Client: What surface does the binder cover on its target, a phosphopantetheine-binding protein from Streptomyces?

Target: VDRARLPAPAALALTGGRPPAGRREELLCRLFAETLGTGVEQVGADDDFFALGGDSIRSIRLVGRAKRAGVRFTPADVFVHRTAAAL

Starting binder: SNSEEEARLIELLKEIVEDGKEAIIEMARFIKRLKRELRELKESGASEEEIERLKRLIRAAKRFLKAIKRDVKKVKKELKRREAAAEANQ

Predicted structure:
């Protein structure tokens, strides 16, 4: 009756990703989190935006948020590179 | 209030539509570049494996562009619906 509740494996993957290193990766992980509606600690630098729940509209929104924060890339860049580290 | 929230949502949808138009143009340009790269690989005699990998990337990019177009169209429809409803309530 008491199984201590462990996060689901997908939740562990989201929280266990590599932490961002440096200002750019930290900013991008925050932008991922804001766009996806999740906590920043749930976004590792090598986590795939689409595996975290990104889609075409969220890619558009991510690009817009990044532009306002001074970081330029396109939805094609998100499609190809996928992660905060690669962007 | 509901009125302020509705106005905020309409503004967000407009922003998504405009950014979506730009995304469509950029994604189409990207696919064009990939197709040019594929032609160059074939002319250079690249391996069948490398050629097929690029073909798969192009197909995936086309699917992504199609998804963008579909979703932007849905957002446009939702924007028009909400604008009409807002006008009817004045």
């Amino acid at each position: 009756v008491d199984r201590a509740r462990l996060p689901a494996p997908a939740a562990l993957a989201l929280t266990g990703g590599r932490p961002p290193a440096g200002r750019r990766e930290e900013l991008l992980c925050r932008l991922f989190a804001e766009t996806l509606g999740t906590g920043v600690e749930q976004v590792g630098a090598d986590d795939d935006f689409f595996a975290l729940g990104g889609d075409s509209i969220r890619s558009i929104r991510l690009v817009g948020r990044a532009k306002r924060a001074g970081v330029r890339f396109t939805p094609a860049d998100v499609f190809v590179h996928r992660t905060a580290a690669a962007l | 209030s509901n009125s302020e929230e509705e106005a905020r949502l309409i503004e967000l949808l407009k922003e998504i539509v405009e950014d979506g138009k730009e995304a469509i143009i950029e994604m189409a340009r990207f696919i064009k570049r990939l197709k040019r790269e594929l032609r160059e690989l074939k002319e250079s005699g690249a391996s069948e494996e490398e050629i097929e990998r690029l073909k798969r990337l192009i197909r995936a990019a086309k699917r992504f562009l199609k998804a963008i177009k579909r979703d932007v169209k849905k957002v446009k429809k939702e924007l028009k619906r909400r604008e009409a409803a807002a006008e009817a309530n004045q």

Consultant: Its two helices lie across a mostly helical patch, where target I57, I60, P75 and F79 offer nonpolar surface beside S56 and the positively charged R61, K67 and R68. All structures and binding effects here are computed, with no experimental test. Each design mutates the baseline, meaning the best binder so far.

Client: How does I16M/D19E change affinity for the target?

Consultant: It probably lowers it. In the first helix, M16 keeps isoleucine's contacts with target I57 and R61, while the longer E19 gains a salt bridge to target R68. These contacts don't explain the decline.

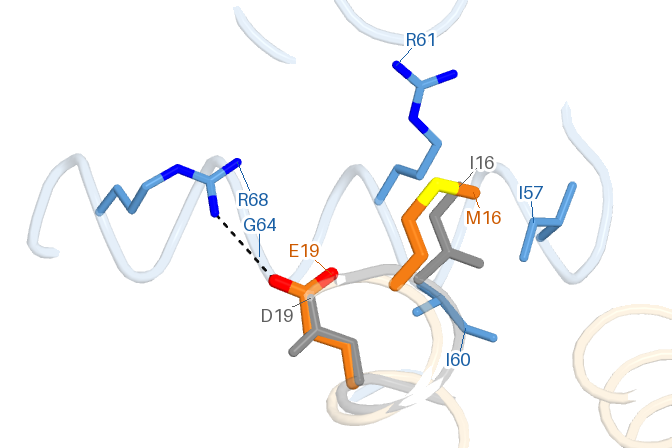
I16M/D19E near target I57, R61 and R68, with old side chains gray, new ones orange and target residues blue. The close-ups each come from a single predicted structure, whose polar contacts are dashed; the discussion ignores those that don't recur across predictions.

Client: Can you tell me whether L12F/A61L/F64M damages the interface?

Consultant: Yes, binding likely suffers badly. F12 still meets target R61, and L61 adds target A76. But in the second helix, M64 trades target F50 and S56 for P75, while binder F30 and L57 lose target F79. Packing around that aromatic ring may be disrupted.

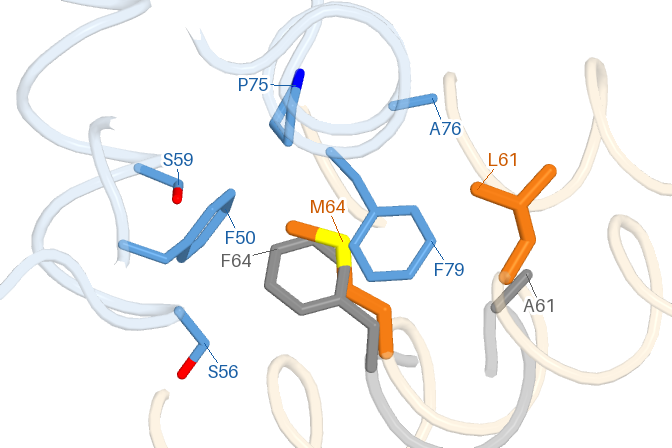
F64M/A61L beside target F50, S56, P75, A76 and F79.

Client: Does L12E/L57F leave binding unchanged?

Consultant: Yes, roughly, in the prediction. E12 replaces packing against target R61 with a salt bridge. F57 meets target F79 as leucine does, while binder F30 loses that contact, so these may be even trades.

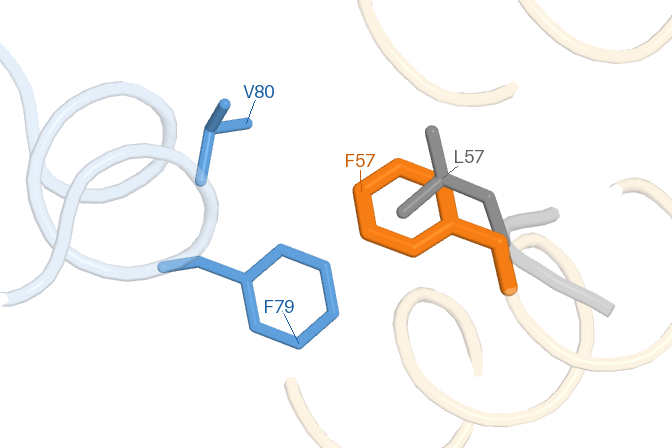
L57F beside target F79 and V80.

Client: Is L12M/G20S expected to increase affinity?

Consultant: Yes, an increase is expected. M12 still rests on target R61, S20 only grazes target I60, like glycine, and binder D19 gains a salt bridge to target R68. Serine may also steady the helix, though neither mutation is isolated. This becomes the baseline.

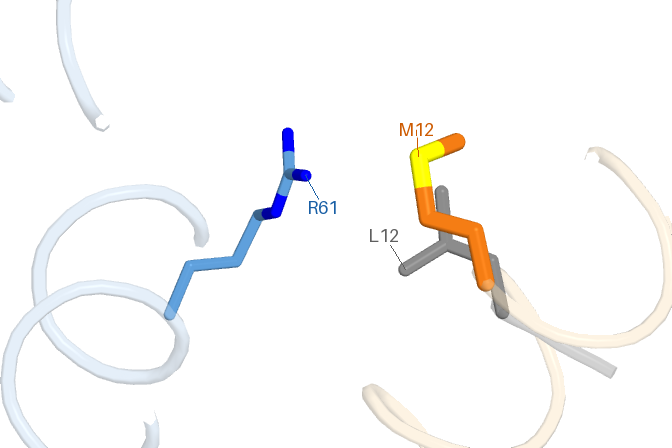
L12M beside target R61.

Client: True or false: compared with the baseline, D19N/E22H changes binding very little.

Consultant: False; predicted binding deteriorates. Neutral N19 loses the salt bridge to target R68, H22 gives up a faint contact with target K67, and binder M12 leaves target R61. Removing two acids beside a positive surface plausibly costs attraction.

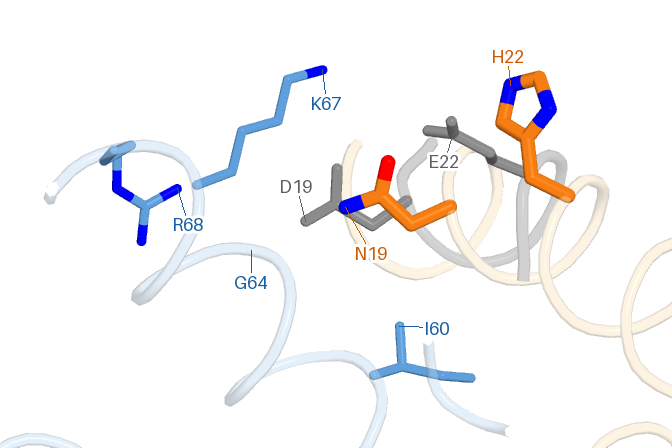
D19N/E22H near target I60, K67 and R68.

Client: How does F64M/I68S change affinity?

Consultant: It probably lowers it sharply. M64 retains target F50, S56 and F79, but little S68 hardly reaches target S56, where isoleucine packs. Losing both a ring and a branched side chain may leave the interface underfilled.

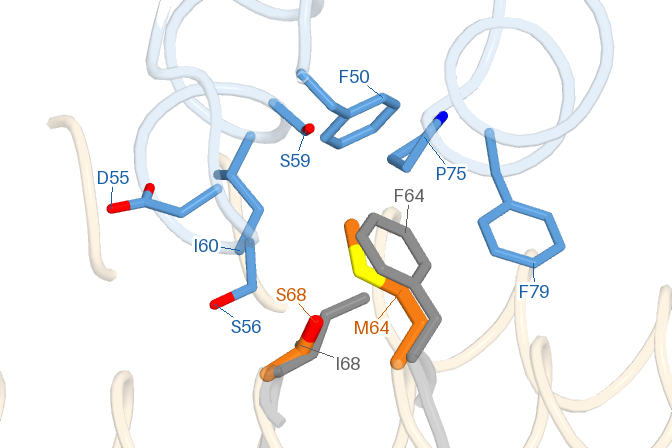
F64M/I68S among target F50, S56, I60 and F79.

Client: Does I68M damage the interface?

Consultant: No, it likely benefits binding. Isoleucine packs against only target S56, whereas methionine also reaches I60 and P75. Binder S20 replaces A23 against target I60. A longer, flexible nonpolar chain seems to fill this space better, and M68 joins the baseline.

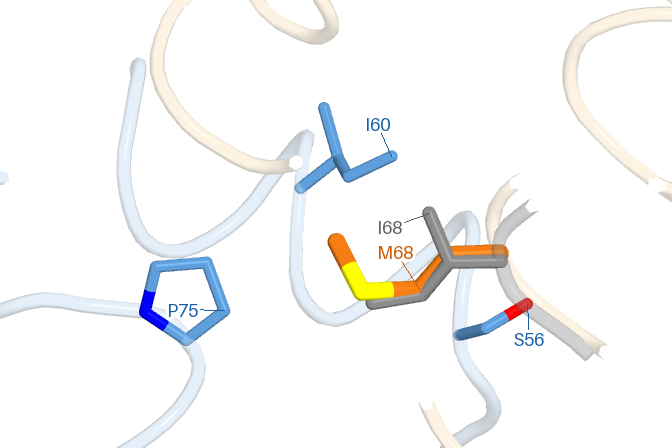
I68M beside target S56, I60 and P75.

Client: Does E15D/S20E leave binding unchanged?

Consultant: No, predicted binding goes down. The shorter D15 loses its packing and salt bridge with target R68, and binder D19 loses its bridge too. E20 still touches target I60, but places a charge against a nonpolar side chain. Either could hurt.

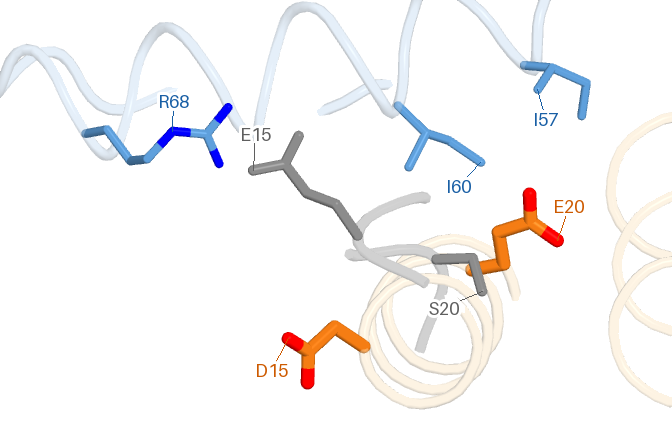
S20E/E15D near target I57, I60 and R68.

Client: Is A61G/E87A expected to increase affinity?

Consultant: No; little change is expected. Glycine removes the methyl group resting on target F79, apparently a minor contact. Binder position 87, near the chain's end, has no lasting target contact either way.

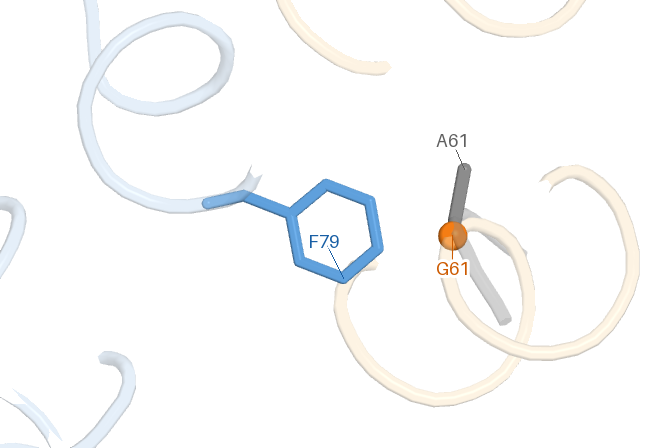
A61G beside target F79.

Client: True or false: N2P/E26D/F30G changes binding very little.

Consultant: False; predicted binding improves. G30 gives up the ring's packing on target A76 and V80, but D26 now meets target T74, binder M27 gains target P75, and binder L34 reaches target V80. Position 2 stays clear of the target. Removing bulk may let the helix settle, though the credit can't be divided. All three enter the baseline.

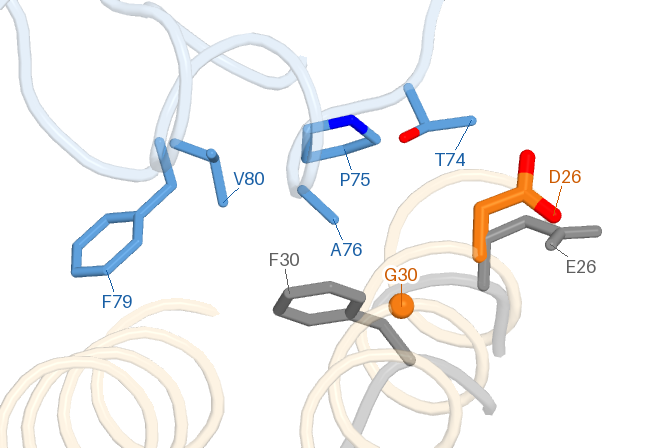
F30G/E26D near target T74, A76 and V80.

Client: How does E22I/A23D/M27I change affinity?

Consultant: It probably lowers it greatly. I22 loses the salt bridges that glutamate makes to target K67 and R72 in this baseline. D23 keeps target P75 but loses I60, and I27 keeps A76 but loses P75 and F79. Charge on a nonpolar patch and reduced reach are both plausible causes.

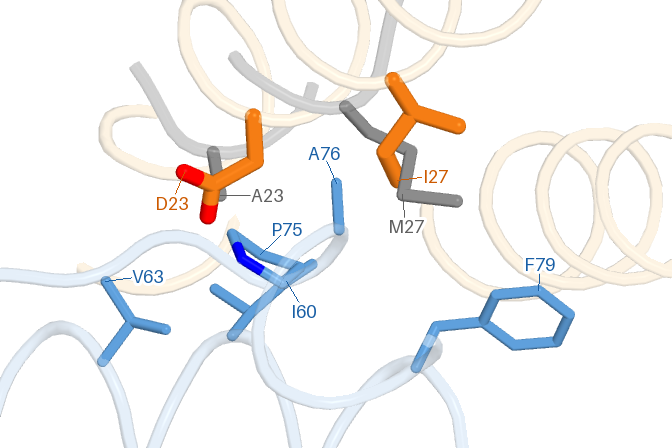
M27I/A23D near target I60, P75, A76 and F79.

Client: Can you tell me whether R33M/A67Q damages the interface?

Consultant: No, binding likely holds. Binder R33 only brushes target A76 and D77, so methionine has little to lose, and Q67 skims target S56 as alanine does. Both positions appear peripheral.

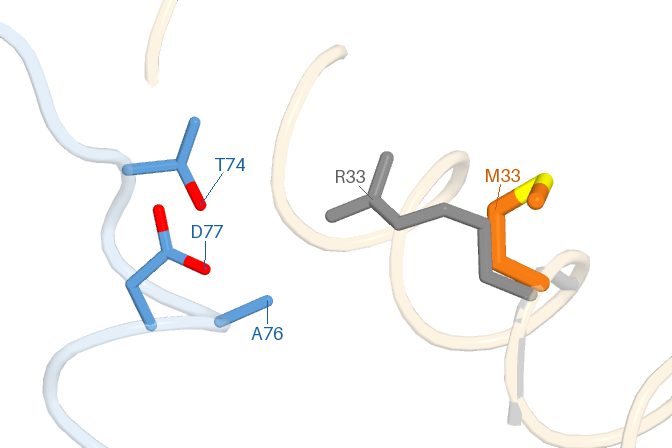
R33M near target A76 and D77.

Client: Does I16V/D26Q/M68R leave binding unchanged?

Consultant: No, predicted binding falls steeply, and no reliable bound arrangement emerges, so the new contacts are unknown. In the baseline, I16 meets target I57 and R61, D26 meets T74, and M68 meets S56, I60 and P75. Arginine in that largely nonpolar space is a suspect, but so are the other mutations.

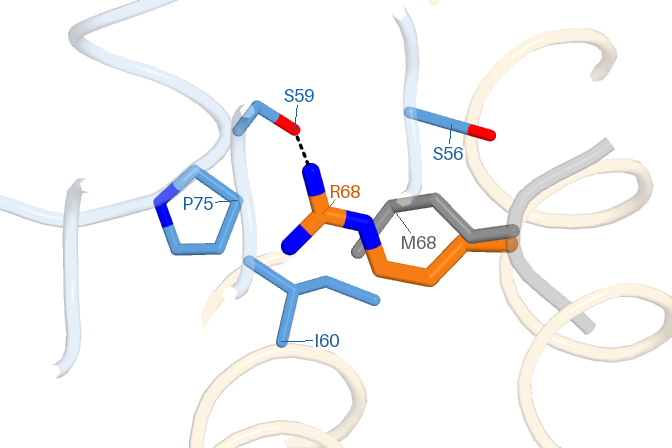
M68R with target S56, I60 and P75.

Client: Is E22L/A86F expected to increase affinity?

Consultant: No; essentially no change is expected. L22 forfeits the salt bridges to target K67 and R72, and binder position 86 stays off the interface. Those bridges seem dispensable, which suggests that A23D or M27I matters more in E22I/A23D/M27I.

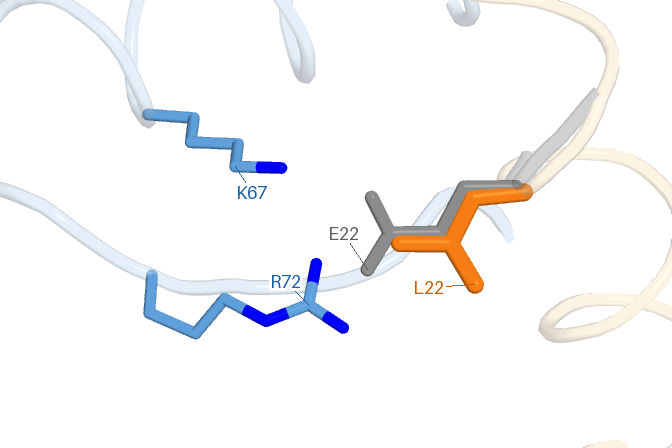
E22L beside target K67 and R72.

Client: True or false: M12F/A60K changes binding very little.

Consultant: True, as predicted. F12 lies against target R61 as methionine does, and K60 keeps alanine's contact with target F79. Lysine may pack through its carbon chain while leaving its charge exposed.

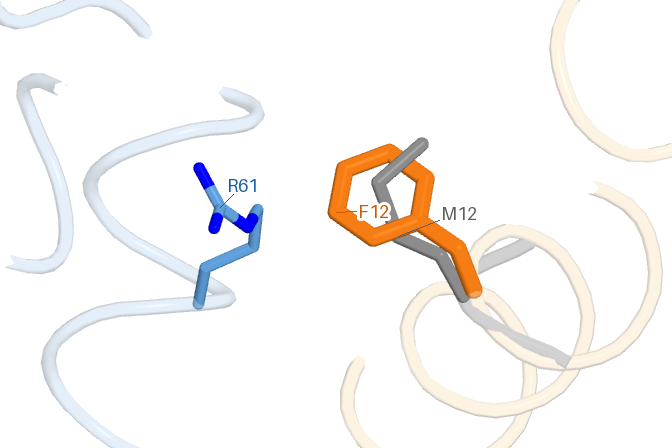
M12F beside target R61.

Client: How does D71Y change affinity?

Consultant: It probably lowers it drastically. Tyrosine keeps target I57 and adds I60, but loses aspartate's hydrogen bond to target S56. Binder M12 and I16 also lose packing on target R61 and I57, respectively. The missing bond, the ring's bulk or both may unsettle this end of the interface.

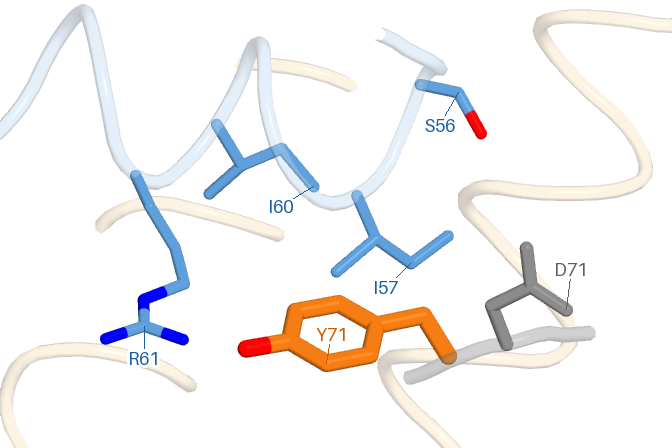
D71Y among target S56, I57, I60 and R61.

Client: Does D19E/R33K damage the interface?

Consultant: No, binding likely holds. E19 bridges to target R61 as well as R68, while binder E15 switches from R68 to R61 and binder M12 loses R61. K33 drops only glancing contacts. The charges appear to swap partners without net gain. That casts suspicion on I16M in I16M/D19E, although the baselines differ.

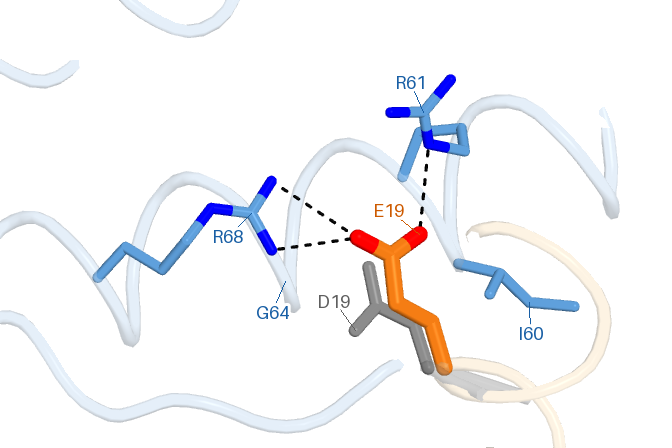
D19E near target R61 and R68.

Client: Which design is best overall?

Consultant: The one carrying N2P/L12M/G20S/E26D/F30G/I68M, with a confidently modelled interface and far better predicted binding than the start.

Final binder: SPSEEEARLIEMLKEIVEDSKEAIIDMARGIKRLKRELRELKESGASEEEIERLKRLIRAAKRFLKAMKRDVKKVKKELKRREAAAEANQ

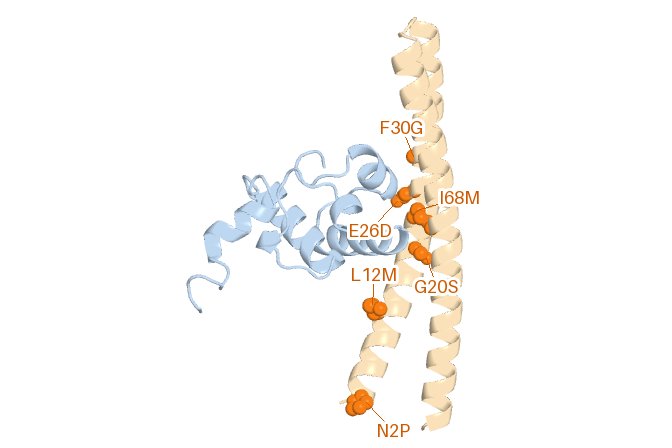
The final complex, with the target pale blue, the binder pale orange and mutated side chains as orange spheres.

Client: What does this target want from a binder?

Consultant: The predictions favor a nonpolar center with acidic neighbors. Methionine at binder position 68 spans target S56, I60 and P75, and aspartate at 71 hydrogen-bonds to target S56; these have the clearest support, from single mutations. Evidence from combined mutations favors binder F64 against target F50 and F79, I16 against I57 and R61, and small A23 and flexible M27 around P75. It also favors glutamate at binder 15 and either acid at 19, facing the target's arginines. Binder positions 12, 22, 33, 57, 60 and 67 tolerate some variety.

The predictions argue against tyrosine at binder 71 and, less certainly, against losing the ring at 64, shrinking 68, or placing charge at 20, 23 or 68, next to target I60.